# Ranking minibinder variants against a Clostridium HPt domain-containing protein

Target, an HPt domain-containing protein from Clostridium: MKFRFICYTDAMIRLQGDNVLFFNLLKKFSESYVEYIKRIEFLINNSDYMEAYEVVHLIKGTAANLSMKSLEVVSEKLCYALSDADEVAIESYLVKFKREFQYVLDEIKEYLSVGGDL

Starting binder: SEEERIERLARELAEELRKAAVTFMKEGEPTDEELDAIARIVKEAGGSLGRVVEKLESEDAFVFADVIAPVRARM

Co-folded model of the target and the binder:
């Protein structure tokens, strides 16, 4: 398979070639997807923007370390919208965030299904 | 046994990650001492680090993903 939303080469540089670590970090990321998205939506719906910011910021950091550039970028933009309490921007970037998250999850599922073979 | 070693390291790593997570939430980054403690566990795990991480709860694994770069730099 070929990665489109996760940069495998960049991740291997960062992880010093540890393929098994990368596989298991991606697996853990995908296992938590539903909980994190639901948590973020709940917090935003209750206008708990700083708590939502903390969860999105965690995802941004994880995306950066796992070389998920598009997800990292949209996570950062959603963080800015939340810190500004800009409800229009929050709504717009939440849609984009969920879309980029799903792209990453689909790619992880493919990678896991081939046992980490490229 | 190797499986007992991996399970021990996973317990130790989870404990250190939870300490670092508290500091991370309060200060924005772990202390040098917390990073050193994690680095020692990573060094002991060696080539089995992926198997150690597999044993972690997902929230602990996320903390590890956030600190792996500064941890690796200390090794």
């Amino acid at each position: 398979m070929k990665f489109r939303f996760i940069c495998y080469t960049d991740a291997m540089i960062r992880l010093q070639g540890d393929n098994v670590l990368f596989f298991n970090l991606l697996k853990k990321f995908s296992e938590s997807y539903v909980e994190y998205i639901k948590r973020i939506e709940f917090l935003i719906n209750n206008s708990d923007y700083m708590e939502a910011y903390e969860v999105v910021h965690l995802i941004k950091g994880t995306a950066a370390n796992l070389s998920m550039k598009s997800l990292e970028v949209v996570s950062e933009k959603l963080c800015y919208a939340l810190s500004d309490a800009d409800e229009v921007a929050i709504e717009s970037y939440l849609v984009k965030f969920k879309r980029e998250f799903q792209y990453v999850l689909d790619e992880i599922k493919e990678y896991l299904s081939v046992g980490g073979d490229l | 046994s190797e499986e007992e070693r991996i399970e021990r390291l996973a317990r130790e790593l989870a404990e250190e990650l939870r300490k670092a997570a508290v500091t991370f939430m309060k200060e924005g980054e772990p202390t040098d001492e917390e990073l050193d403690a994690i680095a020692r566990i990573v060094k002991e795990a060696g080539g089995s680090l992926g198997r150690v991480v597999e044993k972690l709860e997902s929230e602990d694994a996320f903390v590890f993903a956030d600190v792996i770069a500064p941890v690796r730099a200390r090794m």

None of these binders was made or assayed; all structures and binding effects are predictions.

## Round 1: D66→A

Problem: In helix 4 of the starting binder, D66 hydrogen-bonds to target T62, including its backbone. What happens when alanine replaces it?

Solution: Predicted affinity is much higher, and this variant becomes the running best. A66 rests against T62 and makes a backbone hydrogen bond to target N65. Elsewhere, binder F24, M25 and F62 gain contacts with target H57, V55 and I59, respectively. Burying a carboxylate probably costs more than its hydrogen bonds repay, whereas a methyl group lets the surfaces settle together.

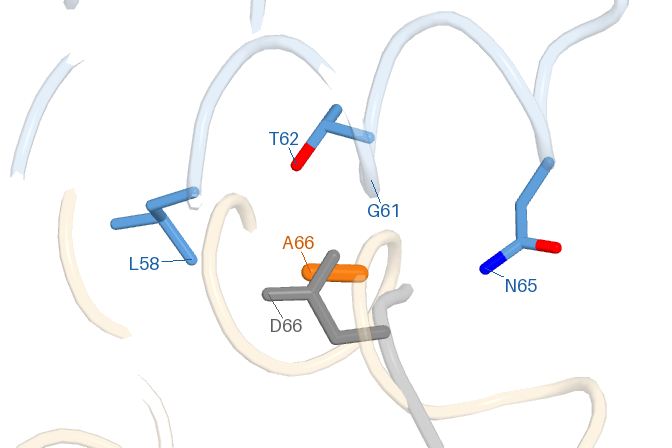
D66→A, with the old side chain in gray, the new one in orange, and target L58, G61, T62 and N65 in blue. Here and below, any dashes link polar atoms that lie close in one sampled model; a bond that most other predictions lack is treated as absent in the text.

## Round 2: R72→K

Problem: Binder R72, in helix 4, lies against target Q16. How does lysine compare?

Solution: Predicted affinity is about the same, so the running best keeps arginine. K72 also lies against Q16. Both side chains are long, flexible and positive, which may make them interchangeable here.

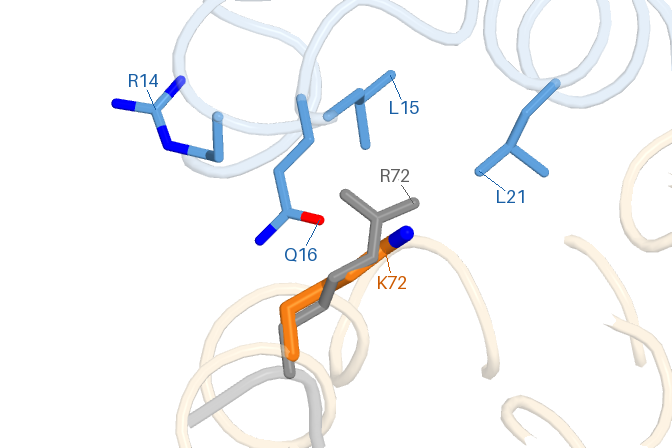
R72→K beside target R14, L15, Q16 and L21.

## Round 3: G28→L

Problem: G28 sits in a binder loop and only grazes target H57. What does a leucine do there?

Solution: The variant has much lower predicted affinity and is set aside. It cannot be placed reliably on the target, so its contacts are unknown. The loop may need a backbone shape that glycine adopts easily, or there may be no room for leucine near H57.

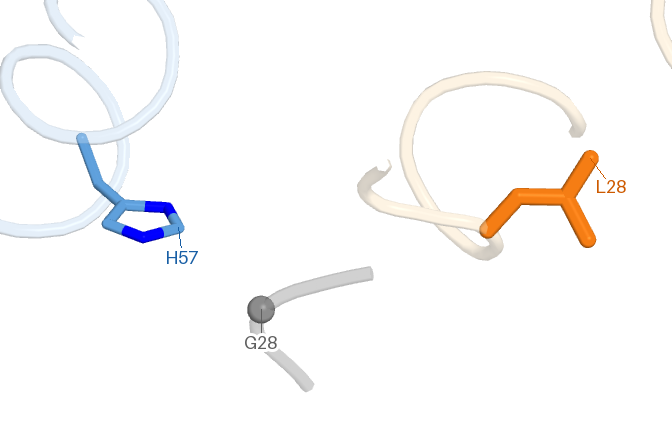
G28→L overlaid on the earlier design's pose, with target H57.

## Round 4: A61→Y

Problem: A61, in binder helix 4, touches target K28. What follows from exchanging its methyl group for a tyrosine side chain?

Solution: Predicted affinity is lower, and alanine stays. Y61 contacts target L25, K28 and F29 and hydrogen-bonds to the backbone of L25 and F29. Other gains include a salt bridge from binder E54 to target K27. However, binder M25, V53 and E54 lose their packing against target V55, L25 and N24, respectively. The ring seems to make room for itself by shifting the rest of the interface.

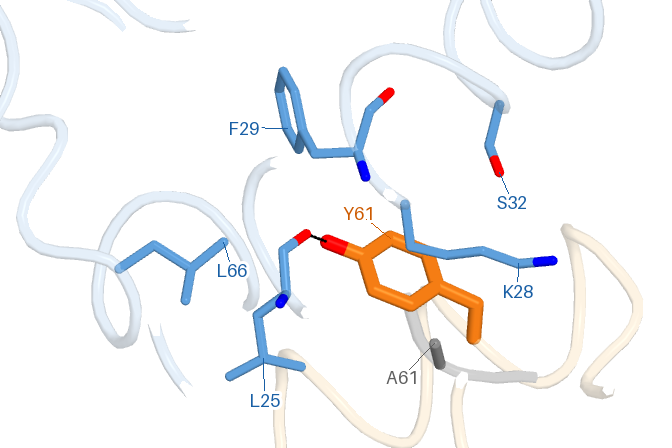
A61→Y among target L25, K28, F29, S32 and L66.

## Round 5: F24→Y

Problem: From binder helix 1, F24 leans on target H57 and L58. Does the extra hydroxyl of tyrosine matter?

Solution: It gives higher predicted affinity, and Y24 joins A66 in the running best. The ring keeps the same partners, while neighboring binder M25 gains contact with L58. No new hydrogen bond appears, so the benefit may come from adjusted packing or from a more polar ring edge facing water.

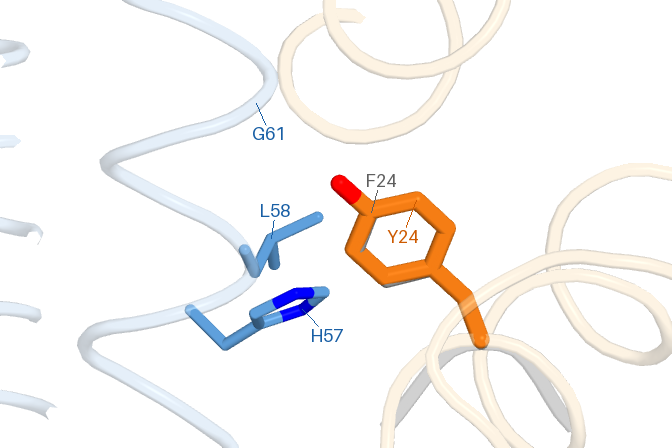
F24→Y with target H57, L58 and G61.

## Round 6: G50→F

Problem: G50, in binder helix 3, makes a backbone hydrogen bond to target N24. How does phenylalanine fare in its place?

Solution: Predicted affinity comes out lower, so glycine is retained. F50 reaches target V20, but the bond to N24 disappears. Also lost are the contacts of binder M25 with target L58 and binder V53 with target L25, along with a hydrogen bond from binder R72 to target Q16. The ring probably prevents helix 3 from approaching as closely.

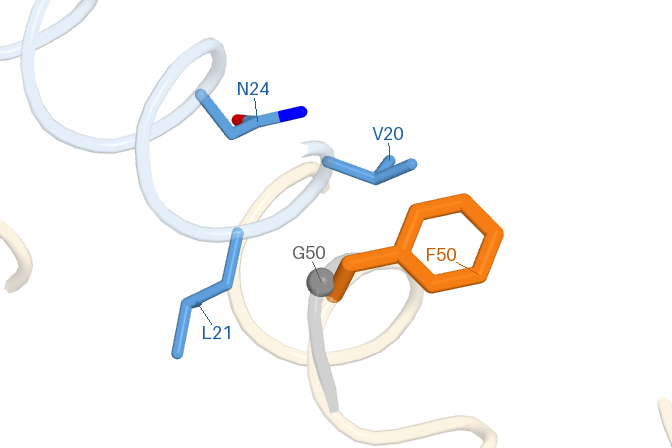
G50→F near target V20, L21 and N24.

## Round 7: E54→W

Problem: The binder's E54, in helix 3, touches target N24 and forms a backbone hydrogen bond to target K28. What is the effect of tryptophan?

Solution: Predicted affinity is much lower, and the mutation is dropped. W54 preserves those interactions and adds contact with target K27, so the contacts do not explain the result. One possibility is that a negative charge is useful near the positive K27 and K28, even without a steady salt bridge.

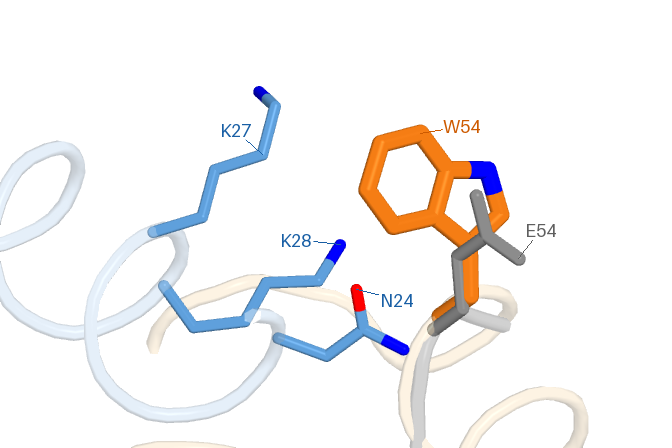
E54→W alongside target N24, K27 and K28.

## Round 8: V53→W

Problem: V53, in binder helix 3, nestles against target L21 and L25. How does this nonpolar patch respond to tryptophan?

Solution: The result is much lower predicted affinity, leaving the running best as it is. The modelled complex is too uncertain to show new contacts. A plausible explanation is that the indole ring cannot fit a space suited to valine, however compatible its nonpolar character.

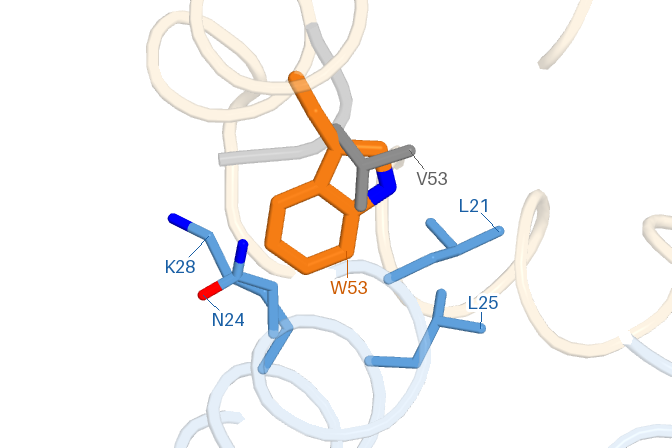
V53→W with target L21, N24, L25 and K28.

## Round 9: F64→M

Problem: In the running best, F64 of helix 4 makes only glancing contact with target L21 and L25. What changes with a flexible methionine?

Solution: Predicted affinity hardly moves, and phenylalanine remains. M64 does settle against L25, but this contact apparently adds too little to matter, or merely offsets the loss of the ring.

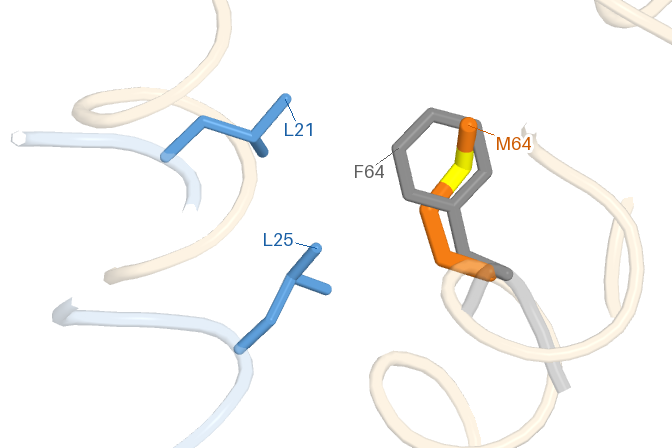
F64→M beside target L21 and L25.

## Round 10: E59→V

Problem: Binder E59, in helix 4, forms a salt bridge with target R39. What happens if it becomes valine?

Solution: With valine, predicted affinity is lower, so glutamate is kept. The salt bridge is gone, and V59 only brushes target Y36. Losing the charge pair is the likeliest cause, although valine's modest tendency to form helices could contribute.

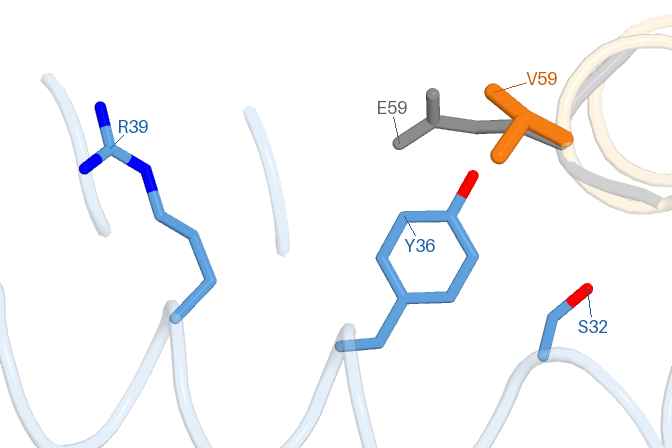
E59→V near target S32, Y36 and R39.

## Round 11: V53→L

Problem: Binder V53 still sits against target L21 and L25. How does leucine, just one carbon larger, perform at this helix 3 position?

Solution: Predicted affinity is much lower, and valine again stays. L53 only skims target L21 and K28. Binder A65 gains contact with target L25, but binder L49 parts from L21, binder M25 parts from target V55, and binder G50 loses its backbone hydrogen bond to target N24. Together with the tryptophan result, this suggests that the site needs valine's compact shape and that even a little extra length displaces the helix.

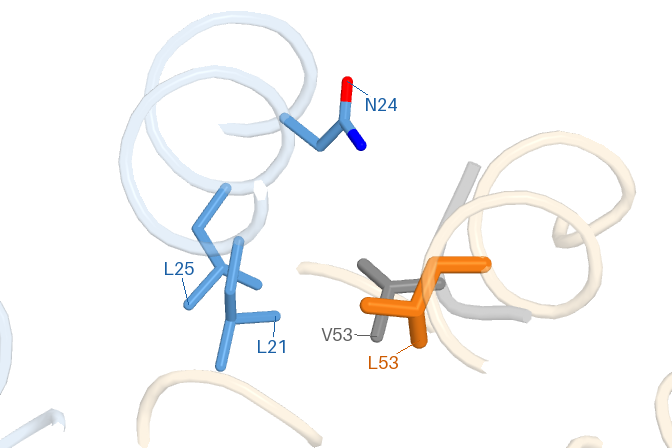
V53→L with target L21, N24 and L25.

## Round 12: R72→F

Problem: In the running best, R72 of helix 4 both touches and hydrogen-bonds to target Q16. What comes of trading it for phenylalanine?

Solution: The trade brings much higher predicted affinity, and F72 is carried forward with Y24 and A66. The ring gives up the hydrogen bond but stays against Q16 and also reaches target L15. Binder V53 gains contact with target N24 as well. Covering the nonpolar L15 probably outweighs an exposed hydrogen bond, which would also fit the lack of change with lysine.

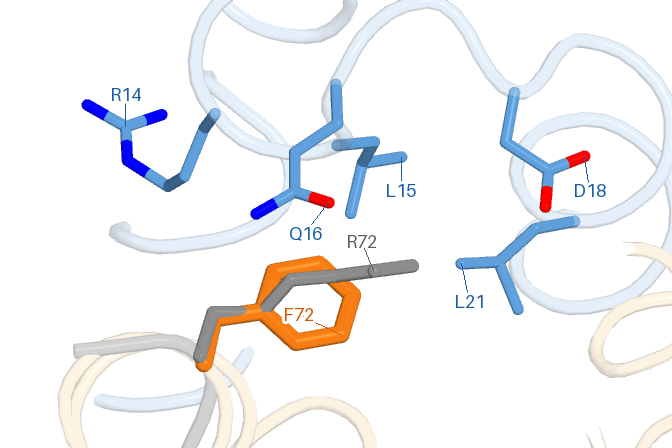
R72→F among target R14, L15, Q16, D18 and L21.

## Round 13: M25→K

Problem: M25, in binder helix 1, lies across target E54, V55 and L58. What does a positively charged lysine do here?

Solution: Predicted affinity is essentially level, and the running best keeps methionine. K25 holds on to the target's E54 but loses V55 and L58. Attraction to the glutamate might compensate for the lost nonpolar packing, though no salt bridge is seen.

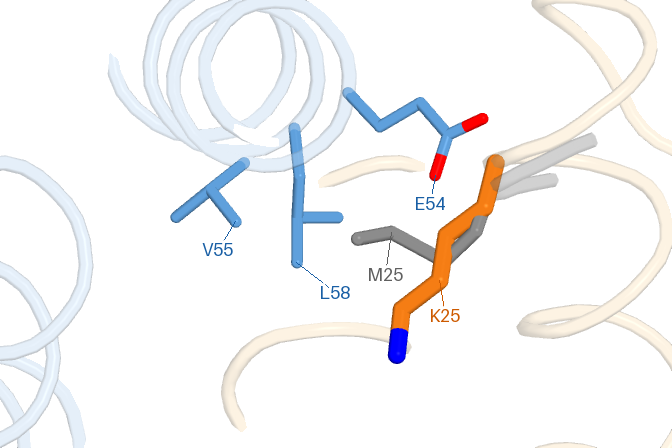
M25→K beside target E54, V55 and L58.

## Round 14: F64→L

Problem: Binder F64, in helix 4, is at the limit of contact with target L21 and L25. Does leucine make a difference?

Solution: There is no appreciable change in predicted affinity, so the mutation is not adopted. L64 has no consistent partner on the target. Since phenylalanine, methionine and leucine fare alike despite their differing contacts, this position probably contributes little to the interface.

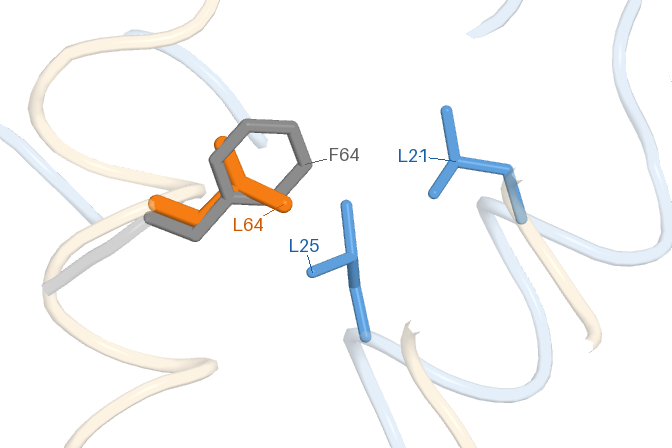
F64→L with target L21 and L25.

## Round 15: F62→V

Problem: F62, in binder helix 4, contacts target F29, S32, Y36, L58, I59 and T62, and makes a backbone hydrogen bond to T62. How does the smaller valine compare?

Solution: Predicted affinity is higher, and V62 enters the running best. It retains F29, Y36, L58 and T62, including the hydrogen bond, while giving up S32 and I59. Binder S58 also loses a backbone hydrogen bond to S32. These losses alone cannot explain a gain. Perhaps phenylalanine crowds the pocket, while valine covers its main nonpolar surfaces with less strain.

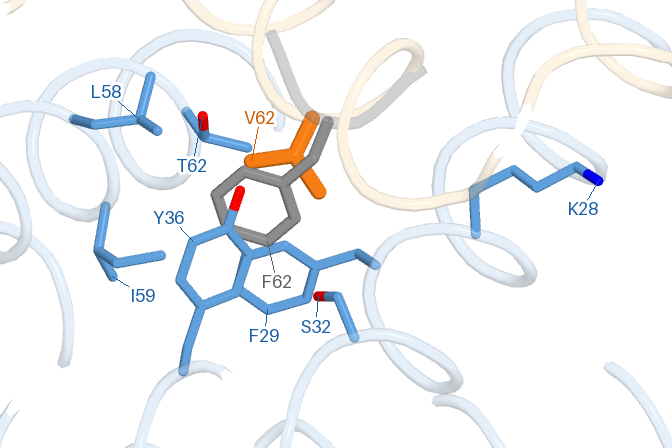
F62→V among target K28, F29, S32, Y36, L58, I59 and T62.

## Round 16: A69→E

Problem: A69, in binder helix 4, makes faint contact with target N65. What is the effect of introducing glutamate?

Solution: Predicted affinity stays roughly where it is, and alanine is retained. E69 comes just within reach of target R14 and N65 without forming a salt bridge. It probably remains mostly in water, where a nearby opposite charge offers little.

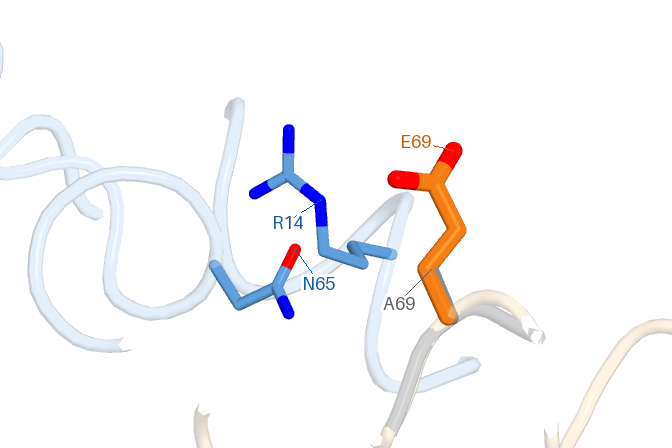
A69→E near target R14 and N65.

## Round 17: L56→Y

Problem: L56, in the loop between binder helices 3 and 4, makes a backbone hydrogen bond to target K28. What happens with tyrosine?

Solution: This variant's predicted affinity is much lower, so leucine stays. The backbone bond persists, and binder S58 gains contact with target S32, neither of which accounts for the outcome. Leucine may instead matter within the binder, holding the loop and its flanking helices in position.

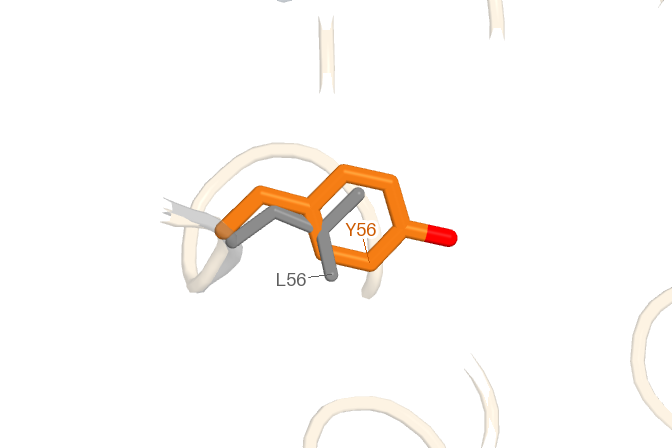
L56→Y, with no target residue near enough to be drawn.

## The final design

The best design overall is the variant from round 15, which combines F24→Y, F62→V, D66→A and R72→F. Its predicted affinity is much higher than that of the starting binder, and its interface is modelled with confidence.

Final binder: SEEERIERLARELAEELRKAAVTYMKEGEPTDEELDAIARIVKEAGGSLGRVVEKLESEDAVVFAAVIAPVFARM

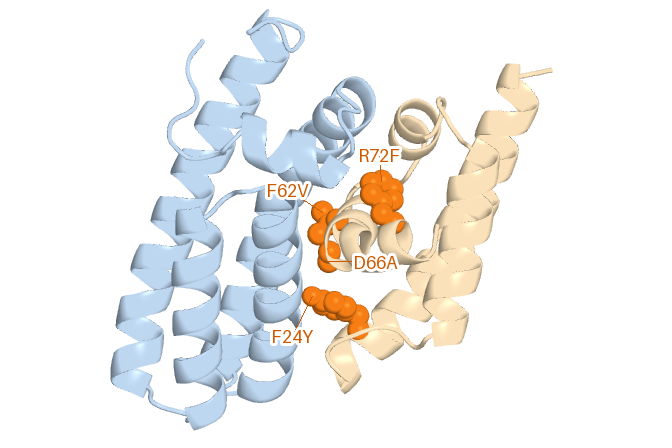
The whole final complex, with the target in pale blue, the binder in pale orange, and the side chains that differ from the start as orange spheres.

## What this target wants from a binder

The predictions favor small nonpolar side chains along the central face of binder helix 4: alanine at 61 against target K28, valine at 62 among target F29, Y36, L58 and T62, and alanine at 66 against T62. Binder V63, A65 and I68 extend this face, though they are not varied here. Aromatic rings are favored toward the edges, with binder Y24 on target H57 and L58, and binder F72 on target L15 and Q16.

In binder helix 3, the models prefer glycine at 50 beside target N24 and valine at 53 against target L21 and L25. They also favor glutamate at binder positions 54 and 59, near target K28 and R39 respectively, and keeping the binder's loop residues G28 and L56. Binder positions 25, 64 and 69 tolerate the substitutions tried.

The main thing to avoid is added bulk at binder positions 28, 50, 53, 54, 56 and 61, where every larger residue tried gives lower predicted affinity. A carboxylate at 66 and loss of the salt bridge at 59 are also disfavored. On this target, predicted affinity appears to depend more on a close, unstrained fit than on how many neighbors one side chain can reach.